# Side-chain edits to a minibinder against an Ada metal-binding domain protein

The target is the Ada DNA repair metal-binding domain-containing protein from Pseudomonadota.

Target sequence: MPIEDPSCEDPARLWRAVQTRDRTQDGAFVYGVRTTGIYCRPSCPSRLALRQHVTFHSDWIAAEADGLRACLRCRPREGTQAKS

Starting minibinder sequence: SEEARQEAVERILLAVRKQNPAVLREAGLEVHMAGTVEEQIDALARVLHARMSRREIRAALDEVAPGFSEEQLRVARRIQ

Predicted structure:
């Protein structure tokens, strides 16, 4: 299967950041949940989906191109301008 | 287990997506906003019954049931 991981980095590291709700990673990537159609910032307080349904995207633009919608709780599009 | 029940919720959402993509948007949001697996099950049931016929719900559940454990089948029956 082709992998459209927007980060060529270790997906396990990205997942760990999500599991720990690491705020330092907010803005570095967003994660999507295929089952709900929602994408979130790493620090989202929502109950985590199962790993097998989680995808990683470099930013909210990539997530929306894949048809995902922004989480209303963590609002990953707001205040998530890329840090350079 | 809690993870097995959550998997059932997520697999049912995928089946609903295939049958009625428009319903997924509402069901996905309501499930996402729920704080516990029990709340996810309740939210999913509520949206499906509001938006789908009993026949459509049964069809989605029948699609996923072959792969479900007993615990997961209980989730499906609860939603139905």
């Amino acid at each position: 299967m082709p992998i459209e991981d927007p980060s060529c980095e270790d997906p396990a590291r990205l997942w760990r950041a999500v599991q720990t709700r690491d705020r330092t990673q907010d803005g570095a990537f967003v994660y999507g949940v295929r089952t709900t159609g929602i994408y979130c910032r790493p620090s989202c307080p929502s109950r985590l989906a199962l790993r097998q349904h989680v995808t990683f995207h470099s930013d909210w633009i990539a997530a929306e191109a894949d048809g995902l919608r922004a989480c209303l709780r963590c609002r990953p599009r707001e205040g998530t301008q890329a840090k350079s | 287990s809690e993870e097995a029940r959550q998997e059932a919720v997520e697999r049912i959402l995928l089946a609903v997506r295939k049958q009625n993509p428009a319903v997924l948007r509402e069901a996905g949001l309501e499930v996402h906003m729920a704080g516990t697996v029990e709340e996810q099950i309740d939210a999913l049931a509520r949206v499906l019954h509001a938006r789908m016929s009993r026949r459509e719900i049964r069809a989605a559940l029948d699609e996923v049931a072959p792969g479900f454990s007993e615990e997961q089948l209980r989730v499906a029956r609860r939603i139905q």

All structures and binding changes described here are computed predictions, not laboratory measurements.

## The second helix at the target's T35 loop

The first candidate changes L to F at position 24, in the binder's second helix, where leucine only grazes the target's T35. Predicted affinity rises sharply, and this becomes the reference, the best design so far and the basis for further edits. F24 lies against the target's T35, T36 and G37, so its broad ring probably covers a surface that leucine cannot reach.

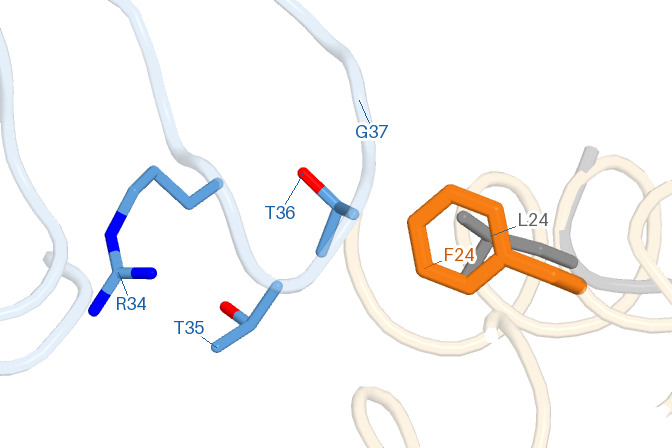
The edit L to F at position 24, with the old side chain in gray, the new one in orange and the target's R34, T35, T36 and G37 in blue. Dashes in these pictures mark polar contacts in a single prediction; the text follows the consensus of the predictions, so the two can differ.

## The first helix along the target's R47 to H53

The next edit is E to I at position 7, where glutamate rests against the target's L50 and hydrogen-bonds to its Q52. The change is expected to hurt. Isoleucine has no polar group for Q52 and scarcely reaches L50, while the binder's E3 and Q6 also lose their hold on L50. Q6 gives up its bond to the target's L48 backbone too, suggesting a disturbance along the helix.

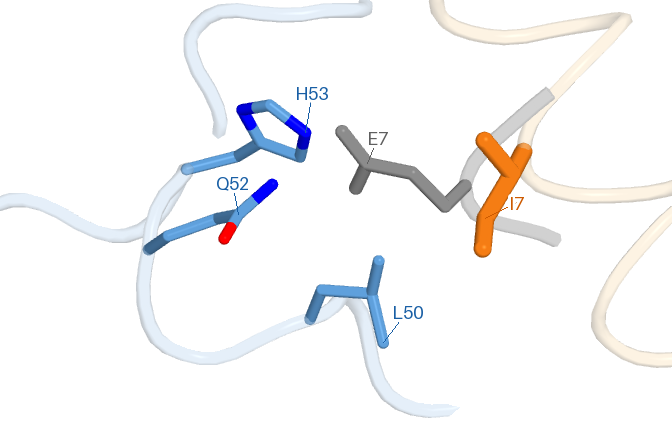
E to I at position 7, beside the target's L50, Q52 and H53.

The binder's Q6 hydrogen-bonds to the target's R47 and L48 backbone, and leans on its L50. With Q to L at position 6, the candidate is predicted to bind much more weakly. Leucine keeps only the L50 contact, which implies that the polar tip of glutamine supplies much of its value.

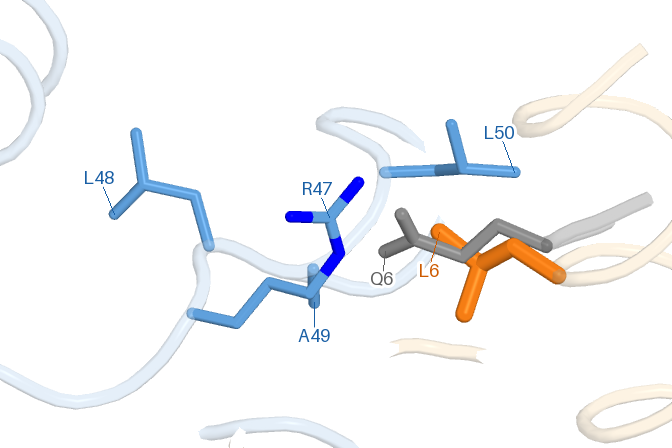
Q to L at position 6, with the target's R47 through L50.

E to Q at position 10 alters a residue that nestles among the target's T35, A49, L50 and H53 and hydrogen-bonds to the L50 backbone. This is predicted to be deleterious. Glutamine stays against T35 and H53 and bonds to the latter, but leaves A49 and L50. The charged carboxylate is plausibly the better acceptor for the backbone NH.

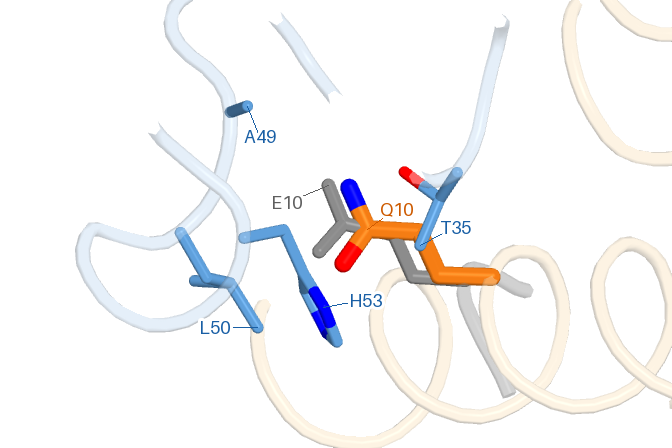
E to Q at position 10, among the target's T35, A49, L50 and H53.

E to G at position 7 removes the side chain that meets the target's L50 and Q52. Predicted affinity falls. Little contact with L50 remains, and the binder's E10 loses its bond to that residue's backbone. Like the isoleucine result, this suggests that glutamate helps seat the helix, although glycine may also make the helix less stable.

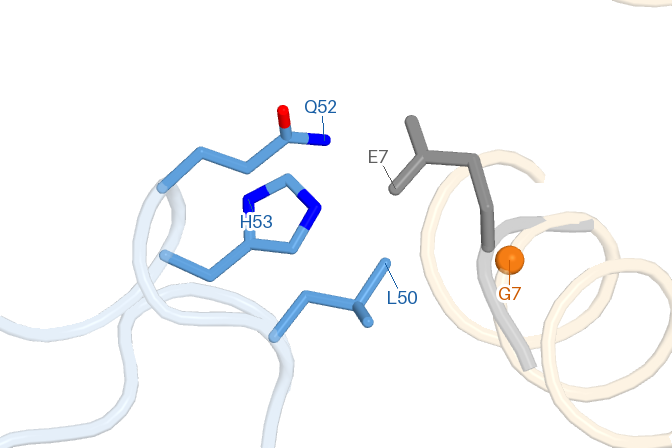
E to G at position 7, near the target's L50, Q52 and H53.

## The binder's loop and third helix

A candidate with G to R at position 35 alters a binder loop residue that only brushes the target's R47. It is predicted to bind more tightly and becomes the reference. Arginine makes equally faint contact with R47, so the contacts do not explain the gain.

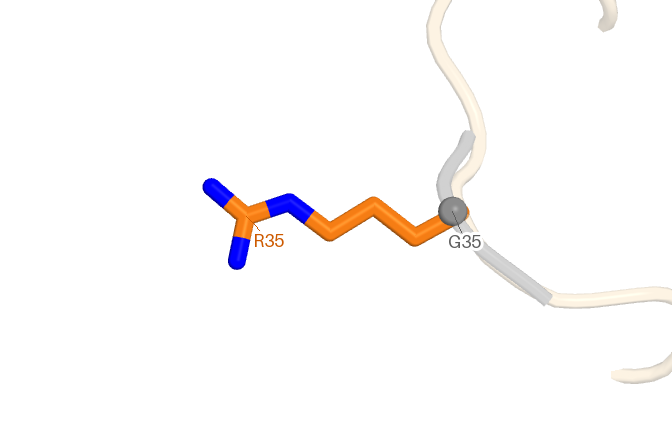
G to R at position 35, with no target residue close enough to be drawn.

In the third helix, Q to Y at position 40 replaces another residue at the fringe of the target's R47. The edit is predicted to be severely damaging. Tyrosine only skims the target's T35. The binder's L29 and H32 gain contacts with the target's I38 and T36, respectively, but its E3 and Q6 leave the target's L50 and its E7 loses the bond to Q52. The bulky ring may shift the binder at the first helix's expense.

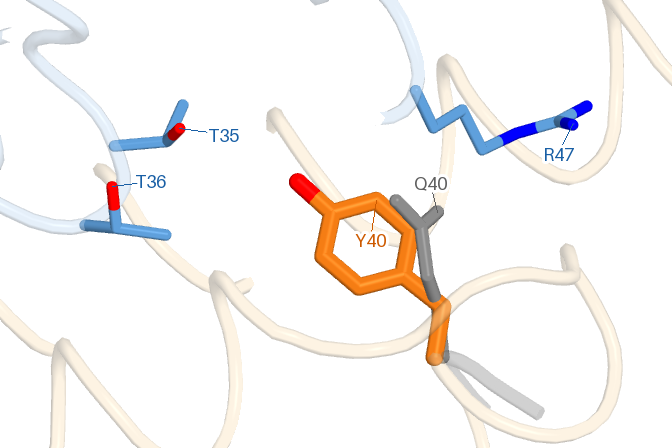
Q to Y at position 40, with the target's T35, T36 and R47.

## Contacts with the target's R47 and T35

One candidate combines Q to N at position 6 with F to G at position 24. In the reference, Q6 engages the target's R47, L48 and L50, while F24 covers its T35 to G37. Predicted affinity falls steeply. The shorter asparagine hardly reaches its neighbours, glycine makes no lasting contact, and the binder's E3, E7 and R25 lose interactions too, though its M33 gains one with the target's L72. Either edit could account for the decline.

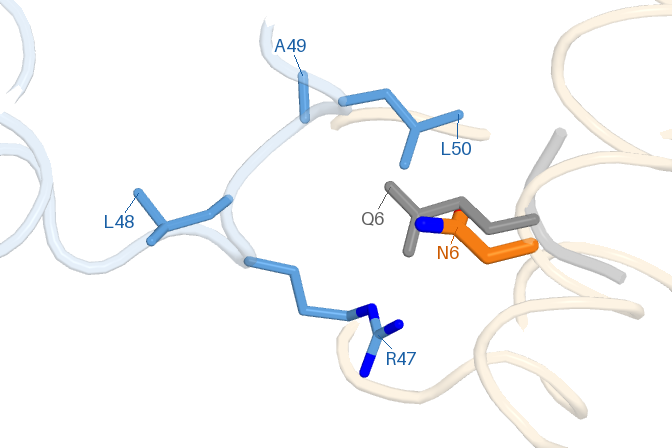
Q to N at position 6, one of the paired edits, beside the target's R47 through L50.

Near the start of the first helix, E2 forms a salt bridge with the target's R47. The edit E to K at position 2 is expected to hurt. Lysine brings a positive charge that cannot pair with arginine, and the binder's E10 also loses its bond to the target's L50 backbone.

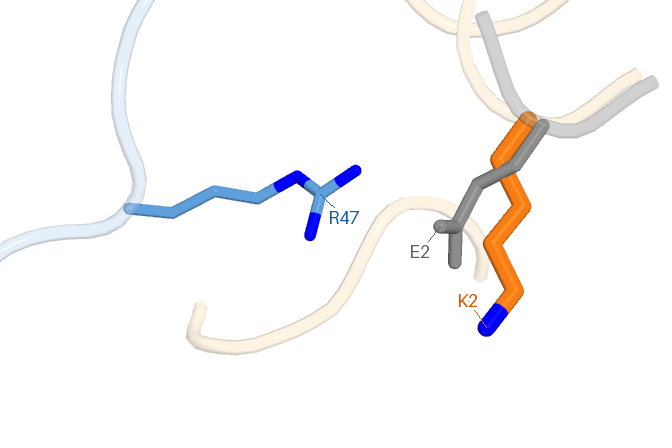
E to K at position 2, next to the target's R47.

E to G at position 2 replaces the same salt-bridging glutamate with a residue that has no side chain. This candidate is also predicted to bind more weakly. Contact with the target's R47 becomes marginal, and the binder's E10 again loses its backbone bond. Since glycine and lysine fare similarly, the missing salt bridge is a likelier cause than charge repulsion.

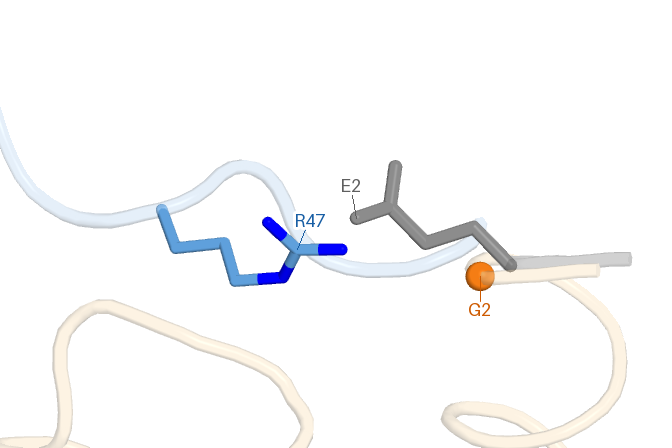
E to G at position 2, next to the target's R47.

L to I at position 14 changes the branching of a first-helix side chain that sits against the target's T35. The edit is predicted to be strongly deleterious. Isoleucine still meets T35, and the binder's M33 gains the target's L72, but its Q6 slips off the target's L50 and its E10 loses the backbone bond there. Branching close to the backbone may alter how the helix lies.

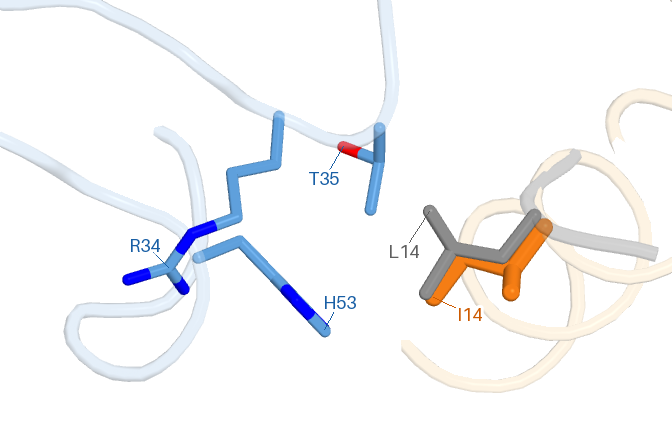
L to I at position 14, with the target's R34, T35 and H53.

## Position 29 and the first helix

The next candidate carries Q to R at position 19 and L to R at position 29. Q19, in the first helix, has no persistent target contact, and L29, in the second, lies just within reach of the target's T36, R69 and L72. Predicted affinity rises, and both edits enter the reference. R19 stays clear of the target, whereas R29 lies along its I38 and L72 and hydrogen-bonds to its A70 backbone. These contacts may outweigh the nearby positive charge of the target's R69 and the loss of the bond from the binder's E7 to Q52, but neither edit is tested alone.

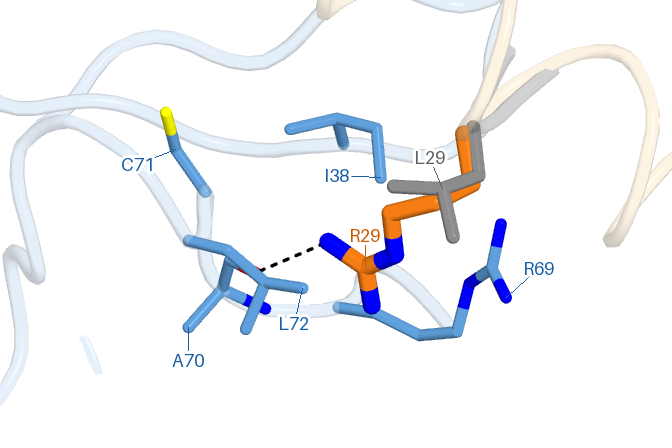
L to R at position 29, one of the paired edits, with the target's I38 and R69 through L72.

E to Q at position 10 is then paired with R to Y at position 29. In this reference, E10 bonds to the target's H53 as well as its L50 backbone, and R29 engages its I38, A70 and L72. The pair is expected to hurt badly. Q10 retains only T35 and H53, and Y29 only L72, while new bonds from the binder's E7 to the target's Q52 and H53 evidently do not compensate. The drop exceeds that of the position 10 edit alone, hinting that tyrosine adds a cost, although the references differ.

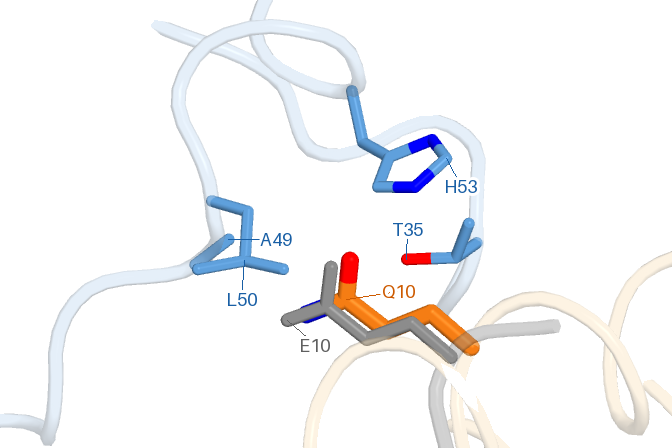
E to Q at position 10, one of the paired edits, among the target's T35, A49, L50 and H53.

Q to S at position 6 and R to T at position 29 shorten the side chains that hydrogen-bond to the target's L48 and A70 backbones, respectively. The candidate is predicted to bind far more weakly. Serine loses regular contact with the target, and threonine holds only a bond to its R69. The binder's E10 also loses the target's A49 and its bonds to L50 and H53. Insufficient reach is plausible at both sites, but their shares cannot be separated.

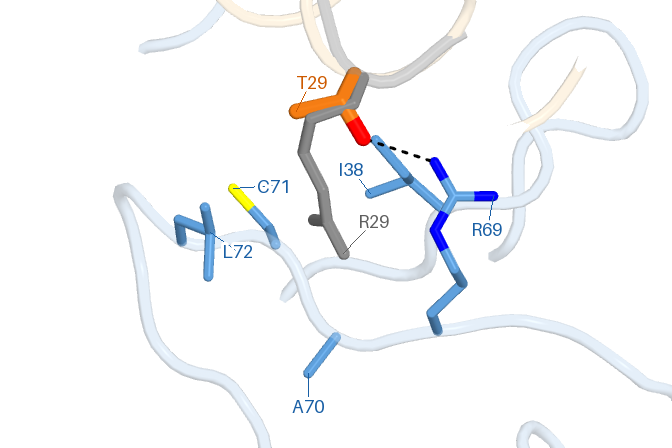
R to T at position 29, one of the paired edits, with the target's I38 and R69 through L72.

The binder's L13 also rests on the target's T35. With L to I at position 13, predicted affinity falls. Isoleucine preserves that contact, but the binder's E10 no longer meets the target's A49. As at position 14, side-chain shape seems to matter even when hydrophobicity is conserved.

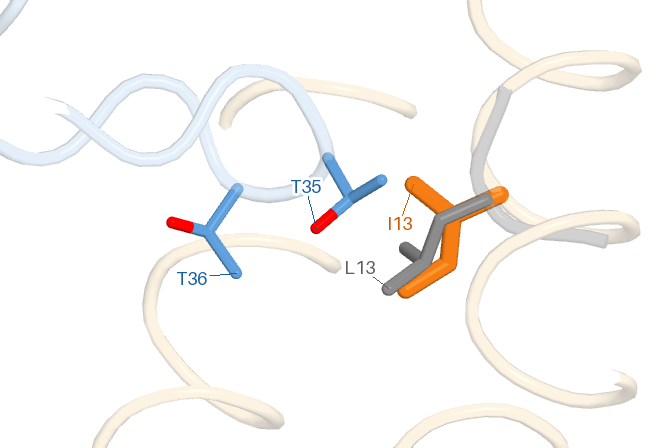
L to I at position 13, beside the target's T35 and T36.

## The target's cysteine-rich region and flanking arginines

Another candidate joins E to L at position 7 with H to F at position 32. E7 touches the target's L50, while H32, in the second helix, fits against its T36, I38 and C71 and hydrogen-bonds to its S46. The combination is predicted to be highly damaging. The model cannot place this binder reliably, so no new contacts can be described. Phenylalanine lacks the ring nitrogens needed for the S46 bond, but the edit at position 7 may also contribute.

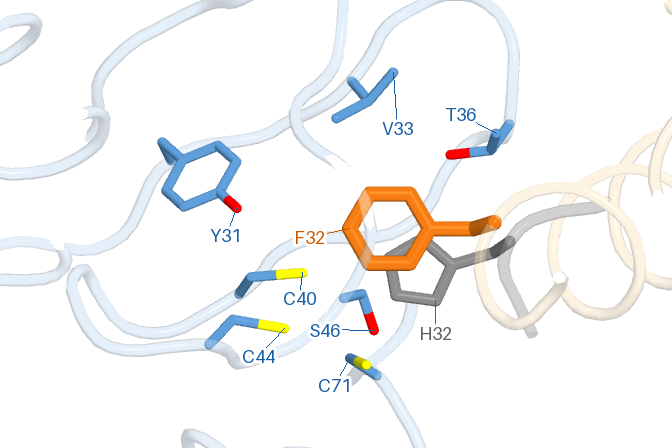
H to F at position 32, one of the paired edits, with the target's Y31, V33, T36, C40, C44, S46 and C71.

M to E at position 33 changes a second-helix residue that lies against the target's R73 and hydrogen-bonds to it through its own backbone. The edit is predicted to be neutral and is not retained. Glutamate keeps the backbone bond and exchanges packing for a salt bridge with R73, apparently an even trade.

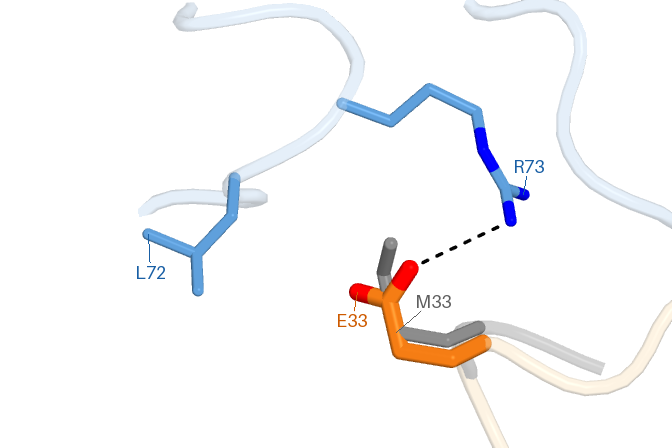
M to E at position 33, beside the target's L72 and R73.

Q to D at position 6 puts a short acid in place of the glutamine that spans the target's R47, L48 and L50. The candidate is predicted to bind much more weakly. Aspartate forms a salt bridge with R47, and the binder's Q40 also bonds to that arginine, but position 6 abandons L48 and L50. The binder's E7 loses the target's L50, and its E10 loses A49 and the L50 backbone bond. Charge pairing seems a poor substitute for the reach and bonding pattern of glutamine.

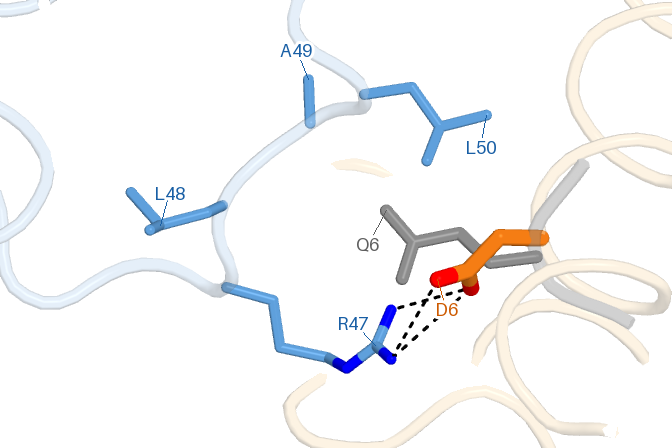
Q to D at position 6, with the target's R47 through L50.

## The resulting interface

The best design carries F24, R35, R19 and R29. It is predicted to bind far more tightly than the starting minibinder, with a confidently modelled interface.

Final sequence: SEEARQEAVERILLAVRKRNPAVFREAGREVHMARTVEEQIDALARVLHARMSRREIRAALDEVAPGFSEEQLRVARRIQ

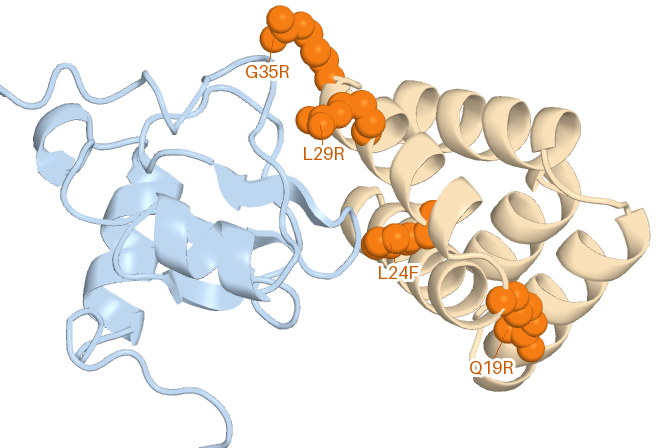
The final complex, with the target in pale blue, the binder in pale orange and side chains that differ from the start as orange spheres.

Along the target's R47 to H53, the predictions favor precisely placed polar side chains: an acid at binder position 2 for R47, glutamine at 6 for R47 and the L48 backbone, glutamate at 7 beside L50, and glutamate at 10 for the L50 backbone. Around the target's T35, they favor leucines at binder positions 13 and 14 and an aromatic ring at 24.

Near the target's I38 and S46, the favored design keeps histidine at binder position 32 and arginine at 29, although both are varied only in paired edits. Binder position 33 accepts methionine or glutamate against the target's R73. Arginine is favored at binder position 35 for no evident reason, and its value at 19 is unresolved.

The predictions argue against shortening Q6 or making it nonpolar, replacing the glutamates at binder positions 2, 7 and 10, using isoleucine at 13 or 14, and placing tyrosine at 40. Many of these edits loosen the first helix from the target's A49 and L50, a loss that new contacts elsewhere do not appear to repay.